The target is a toxin of the RelE/ParE family, from a type II toxin-antitoxin system, and the sequence used may represent a single domain. Its binding site spans helices, strands and loops, with many basic side chains and some exposed hydrophobic ones. All structures and binding effects here were predicted by computation, and none was measured.

Target sequence: MKFQLVFSEESLAQLTALDNNTAKRIMDRLDRAASNPPHFFERLAGREESKLRIGDYRVVVRALSGEKKIFVMSLGHRKNIYKKLK

Starting binder, a 94-residue minibinder: SRREELVVEMATASLVSYRDALRKDPNAPKDDVPDFSAKGAAKSIGKKNGLTEAEIEEYYEEVYDVGYALIKEGIFTVENDDEEIEEIVKELLQ

Structure prediction before any mutation:
Amino acid sequence: MKFQLVFSEESLAQLTALDNNTAKRIMDRLDRAASNPPHFFERLAGREESKLRIGDYRVVVRALSGEKKIFVMSLGHRKNIYKKLK
Amino acid sequence: SRREELVVEMATASLVSYRDALRKDPNAPKDDVPDFSAKGAAKSIGKKNGLTEAEIEEYYEEVYDVGYALIKEGIFTVENDDEEIEEIVKELLQ
């Protein structure tokens, strides 16, 4: 059973501001999560935020199994905190 | 320090799991497997060491970042054995 992706105004704006390759990687990850929610999320009770990690990006979601929806709340770039890697 | 030792253990376990998953299925989604591997390693080792869920989440974030950095830079490859993986993790965290 595939969940429906629902984007907040904030997350949609953030997604459309990304370059096409990065946006595609994030969308592909979200589509896979929507296709197999228990594999991607520990809790499907629907009130807790989960974070997906895609390279340097983070996507904050809420998976609502009763509605069969994944709410994409926000997404953005994570600063590199490992200075040795520059 | 104990924190650095845990990060080394978790990141090593994460990359071993990632390597093994890709050896089994080279077509596994490369944007998913590093996250799954980091989560599994941080949770398993964190629970064994008595960490709270909040502590595990902090380690998970760092373990993911360490693993992704080594994959992105090509320092880690699926040809690495367990001992090599531990060594490259230790060198990154020095």
């Amino acid at each position: 059973m595939k969940f429906q992706l629902v984007f907040s105004e904030e997350s949609l704006a953030q997604l459309t501001a990304l370059d096409n390759n990065t946006a595609k990687r994030i969308m592909d990850r979200l589509d896979r999560a929507a296709s197999n929610p228990p594999h991607f999320f520990e809790r499907l009770a629907g009130r807790e935020e989960s974070k997906l990690r895609i390279g340097d990006y983070r996507v904050v979601v809420r998976a609502l199994s009763g509605e069969k929806k994944i709410f994409v709340m926000s997404l953005g770039h994570r600063k590199n905190i490992y200075k040795k890697l520059k | 320090s104990r924190r650095e030792e845990l990060v080394v253990e978790m990141a090593t376990a994460s990359l071993v799991s990632y390597r093994d998953a890709l050896r089994k299925d080279p077509n596994a989604p490369k944007d998913d497997v590093p996250d799954f591997s980091a989560k599994g390693a941080a949770k398993s080792i964190g629970k064994k060491n008595g960490l709270t869920e909040a502590e595990i989440e902090e380690y998970y974030e760092e373990v993911y970042d360490v693993g992704y950095a080594l994959i992105k830079e090509g320092i880690f490859t699926v040809e690495n054995d367990d001992e090599e993986i531990e060594e490259i993790v230790k060198e990154l965290l020095q």

The starting design faced the site mainly with helices 2 and 3. Each variant was built on and compared with the reference, the best design up to that point. Mutations are always in the binder, and target residues are labelled as such.

The first variant was D35S+K39R+Y68D. In helix 2, D35 had paired with target R29 and hydrogen-bonded to the target R53 backbone, while K39 grazed target F40. Y68, in helix 3, had rested on target G55. Computed binding dropped sharply, and no reliable pose emerged. Losing an acid or an aromatic contact may have mattered, but the effects could not be separated.

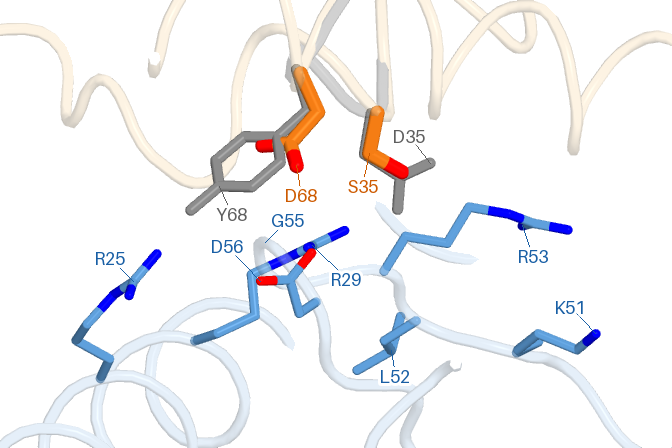
D35S and Y68D overlaid on the earlier pose near target R29, R53 and G55, with old side chains gray, new ones orange and target residues blue. The close-ups each come from a single predicted structure, whose polar contacts are dashed; the text counts only contacts that most of the models share.

D32P+E61D+V66G altered helices 2 and 3. D32 had formed salt bridges with target R29 and R32, E61 had paired with target K51, R53, R58 and R78, and V66 had touched target Y82. The variant came out far behind in the prediction and could not be placed confidently. Proline and glycine may have destabilized the helices, and aspartate has less reach than glutamate.

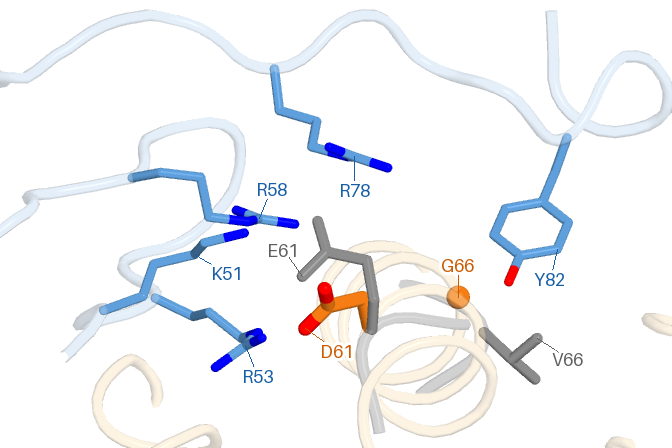
E61D and V66G overlaid on the earlier pose, with target K51, R53, R58, R78 and Y82.

P29W replaced a loop proline that lay against target R32. The modelled interface deteriorated greatly. W29 found no stable partner, and although A69 gained target Y82, nearby D31 and D35 lost hydrogen bonds to the target. This suggested that the start of helix 2 had shifted in this design.

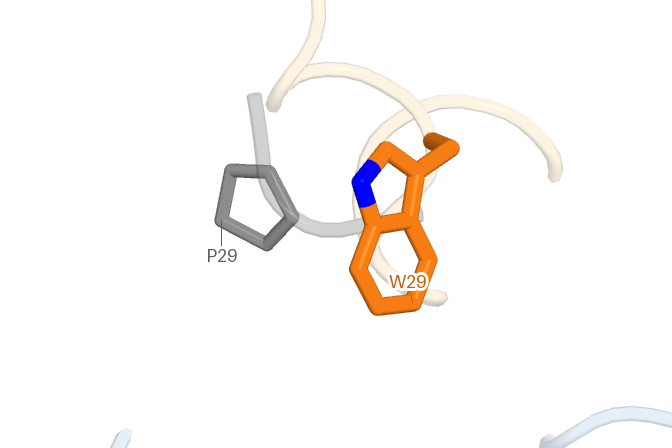
P29W, with the old binder overlaid on the new pose and no target residue close enough to draw.

E57I exchanged a helix 3 glutamate that was salt-bridged to target R53. It ranked much worse, with no dependable pose to explain why. Isoleucine, branched close to the backbone, may have fitted this helical position poorly.

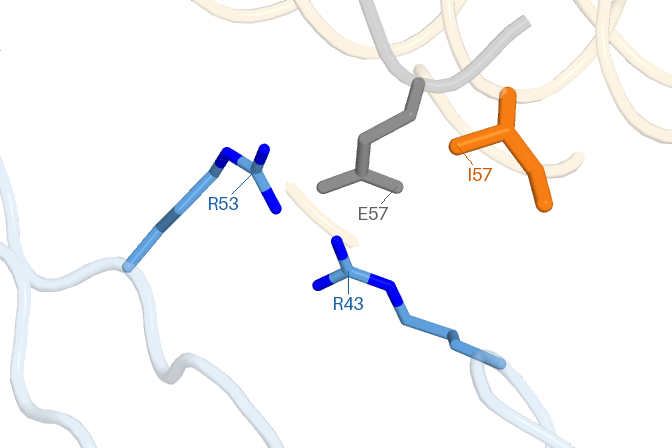
E57I with target R43 and R53.

K43Y+Y60W+E62Y came next. K43 in helix 2 had paired with target E42. In helix 3, Y60 had hydrogen-bonded to target R53 and E62 had brushed target Y82. This was expected to be a far weaker binder, and its placement was uncertain. Lost polar contacts or added bulk could have been responsible.

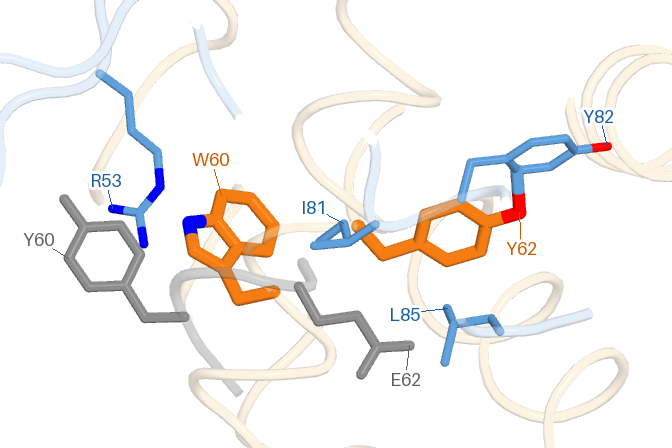
E62Y and Y60W with target R53, I81, Y82 and L85.

K39R was then tried alone, at the lysine that grazed target F40. Computed binding went up. R39 hydrogen-bonded to the backbone of target H39 and F40 and lay against target E42, probably because its guanidinium offers more hydrogen-bond donors than lysine's amine. This became the reference, and R39 seemed an unlikely cause of the first variant's result.

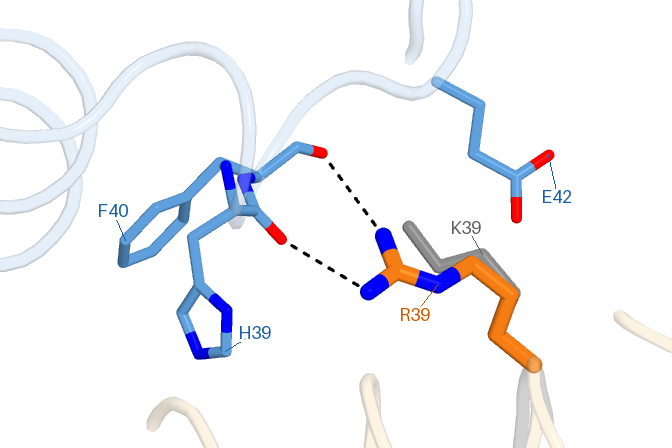
K39R with target H39, F40 and E42.

E4K+P34E+E57Y combined two positions without steady target contacts, in helices 1 and 2, with the glutamate paired to target R53. The variant came out ahead in the prediction. Y57 packed against target L44 and R47, and Y60 also reached target L44, while K4 and E34 made no lasting contact. Aromatic packing plausibly outweighed the lost salt bridge, though no mutation was isolated. All three entered the reference.

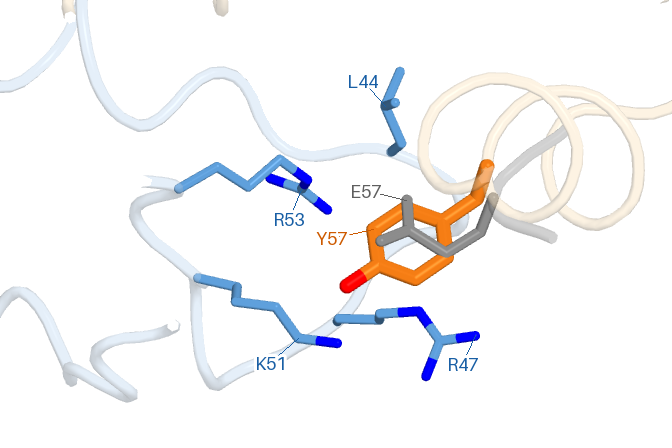
E57Y with target L44, R47, K51 and R53.

In E58R+E62M+Q94Y, helix 3 residue E58 had paired with target R47, E62 had skimmed target Y82, and terminal Q94 had made a backbone hydrogen bond to target K84. The modelled interface deteriorated. R58 and Y94 of the binder had no steady partners, and M62 only grazed target L85. Reversing the charge beside target R47 was one likely cost.

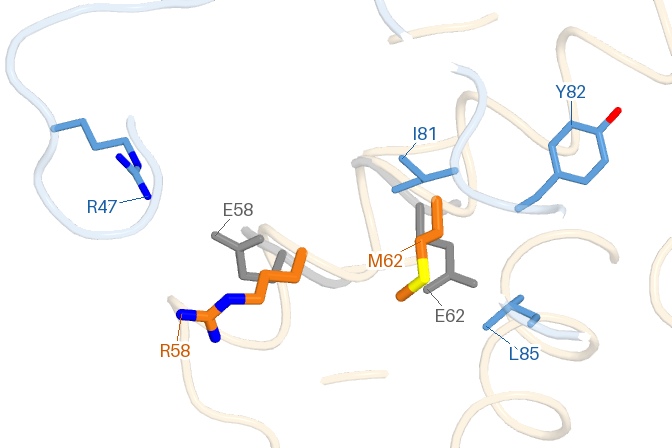
E62M and E58R with target R47, I81, Y82 and L85.

P29G+D35N+R39K changed the proline on target R32, the acid paired with target R29, and the arginine that now bridged target H39 and E42. It ranked far worse and gave no trustworthy pose. Undoing the earlier arginine gain probably contributed, perhaps along with a neutralized acid and a looser loop.

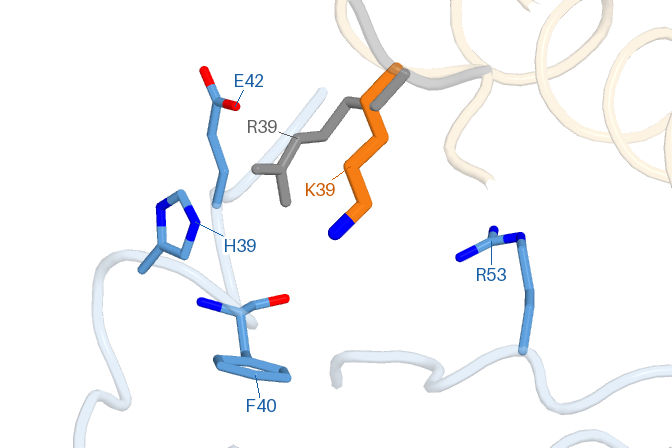
R39K overlaid on the earlier pose, with target H39, F40, E42 and R53.

D32E+F36L+E62A involved the aspartate between target R29 and R32, the helix 2 phenylalanine on target H39 and F40, and the glutamate near target Y82. Computed binding fell steeply, leaving the pose unresolved. Helix 2 may have needed both the shorter acid and the aromatic ring.

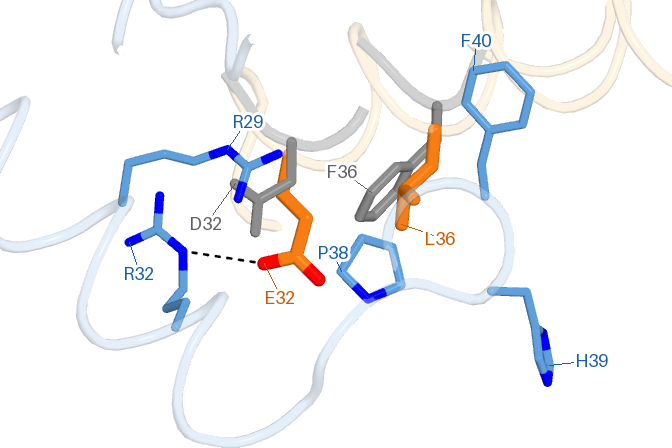
D32E and F36L with target R29, R32, H39 and F40.

D31M+D65S+Y68K replaced a helix 2 acid paired with target R25, a helix 3 acid paired with target R58 and R78, and the tyrosine on target G55 and D56. The prediction put it far behind, without a credible pose. Removing acids and adding lysine likely suited the basic surface poorly.

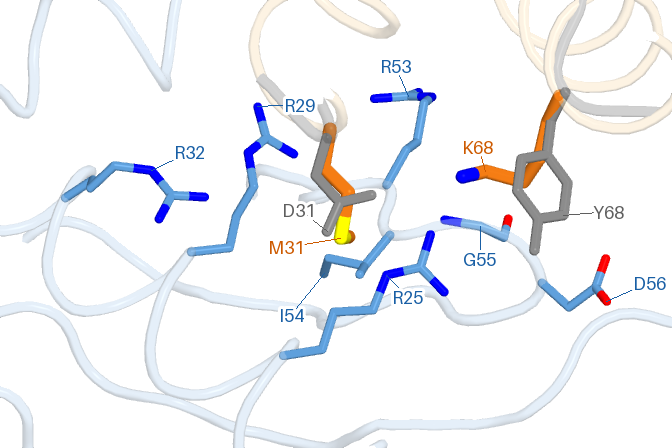
D31M and Y68K overlaid on the earlier pose, with target R25, R29, G55 and D56.

F36N+E53Q+Y64K followed. F36 had covered target H39 and F40. In helix 3, E53 had hydrogen-bonded to the target A45 backbone, and Y64 had nestled among target R53, G55 and R58. A much weaker binder was expected, and no clear pose formed. Aromatic packing was presumably lost, and K64 may have been repelled by the arginines.

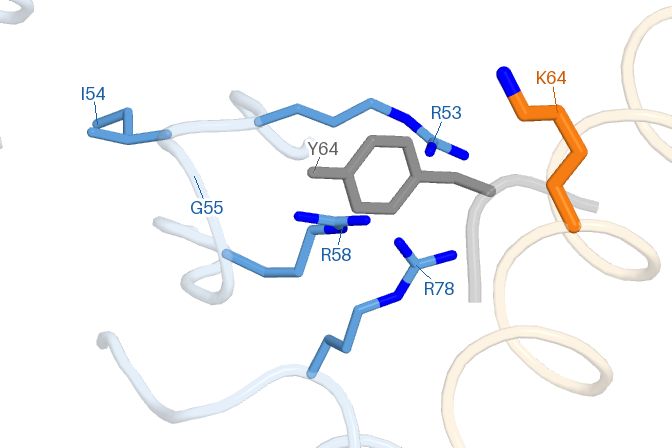
Y64K with target R53, G55 and R58.

E61I acted on the glutamate paired with target R53, R58 and R78. The modelled interface deteriorated severely. I61 scarcely reached target R53 and R78, and R39 lost target H39 and E42 while gaining target L44. As a lone mutation, this pointed to a need for negative charge in the arginine cluster.

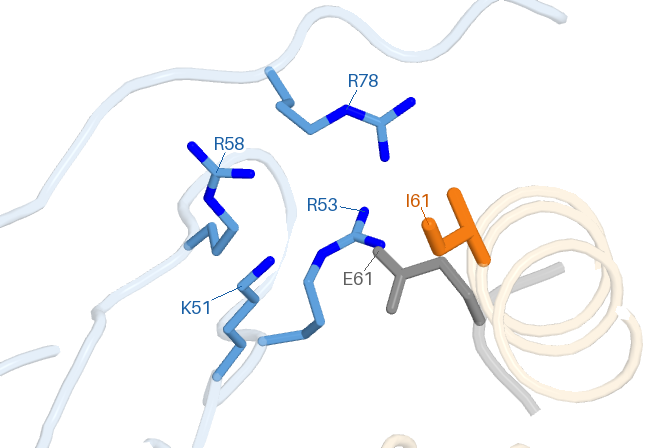
E61I with target K51, R53, R58 and R78.

In F36L+A69M+L92E, F36 had touched target H39 and F40, helix 3 residue A69 target Y82, and helix 4 residue L92 target Y82 and L85. The variant ranked worse. L36 kept only target H39, and M69 and E92 held no steady contacts, so reduced hydrophobic packing was the likely reason.

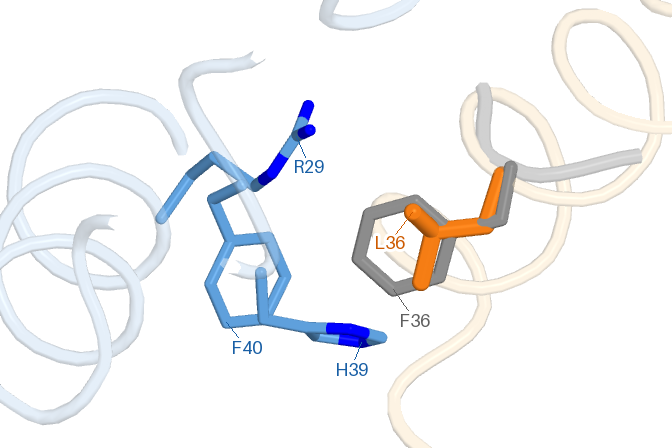
F36L with target R29, H39 and F40.

V66R replaced the helix 3 valine against target Y82. Computed binding was essentially unchanged, and the reference was kept. R66 made no persistent contact, suggesting that the valine's packing added little.

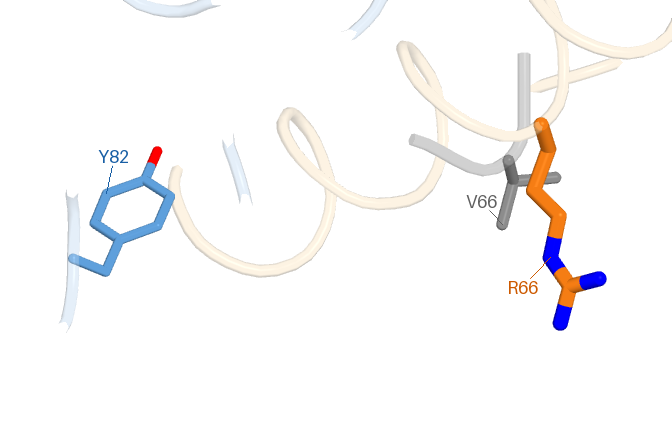
V66R with target Y82.

P29W+A54E+N80S changed the proline on target R32, a helix 3 alanine grazing target A45, and a loop asparagine with no steady contact. The modelled interface improved, and all three were kept. E54 packed against target A45 and formed a salt bridge with target R47, a plausible but unisolated source of the gain. S80 stayed unengaged. W29 now rested on target R32, unlike in the lone P29W variant, so its effect apparently depended on the surrounding sequence.

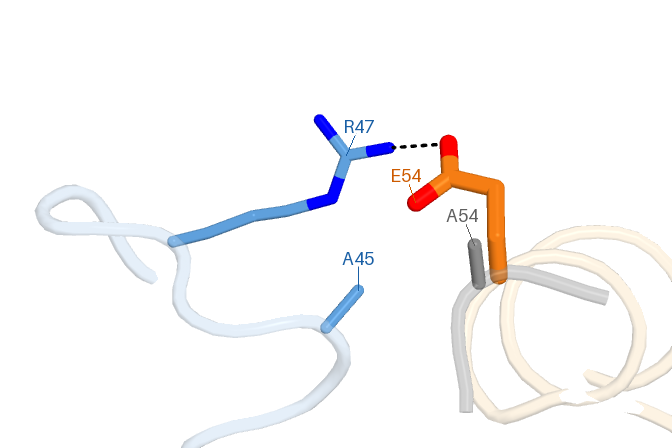
A54E with target A45 and R47.

That variant was the best overall. It carried E4K+P29W+P34E+K39R+A54E+E57Y+N80S and ranked far better than the start, with a confidently predicted interface.

Final binder: SRRKELVVEMATASLVSYRDALRKDPNAWKDDVEDFSARGAAKSIGKKNGLTEEEIYEYYEEVYDVGYALIKEGIFTVESDDEEIEEIVKELLQ

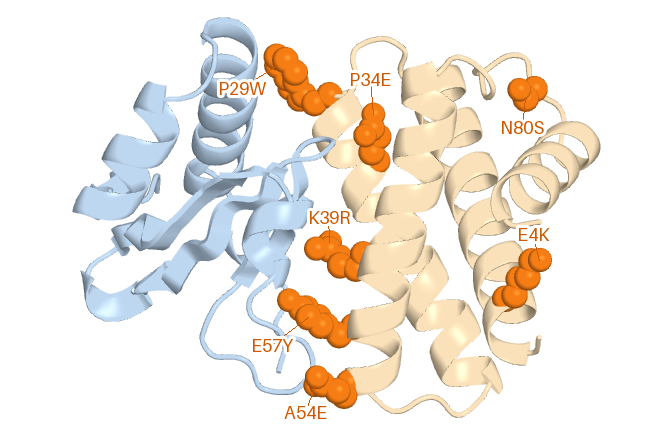
The final complex, with the target pale blue, the binder pale orange and side chains that differ from the start as orange spheres.

The predictions favored a binder that met this target's basic residues with acids. The clearest case was E61, facing target K51, R53 and R58. It was joined by D31, D32 and D35 against target R25, R29 and R32, E54 against target R47, and D65 against target R58 and R78. Positive charge belonged opposite the target's acids, with arginine preferred to lysine at binder position 39 near target E42, K43 beside it, and K72 at target D56.

Aromatic rings supplied the modelled packing: F36 on target H39 and F40, Y57 and Y60 on target L44, and Y64 and Y68 around target G55. The predictions argued against isoleucine at binder positions 57 and 61. Less directly, since those mutations came in groups, they disfavored removing interface acids, replacing these rings, or placing positive charge beside the target's arginines.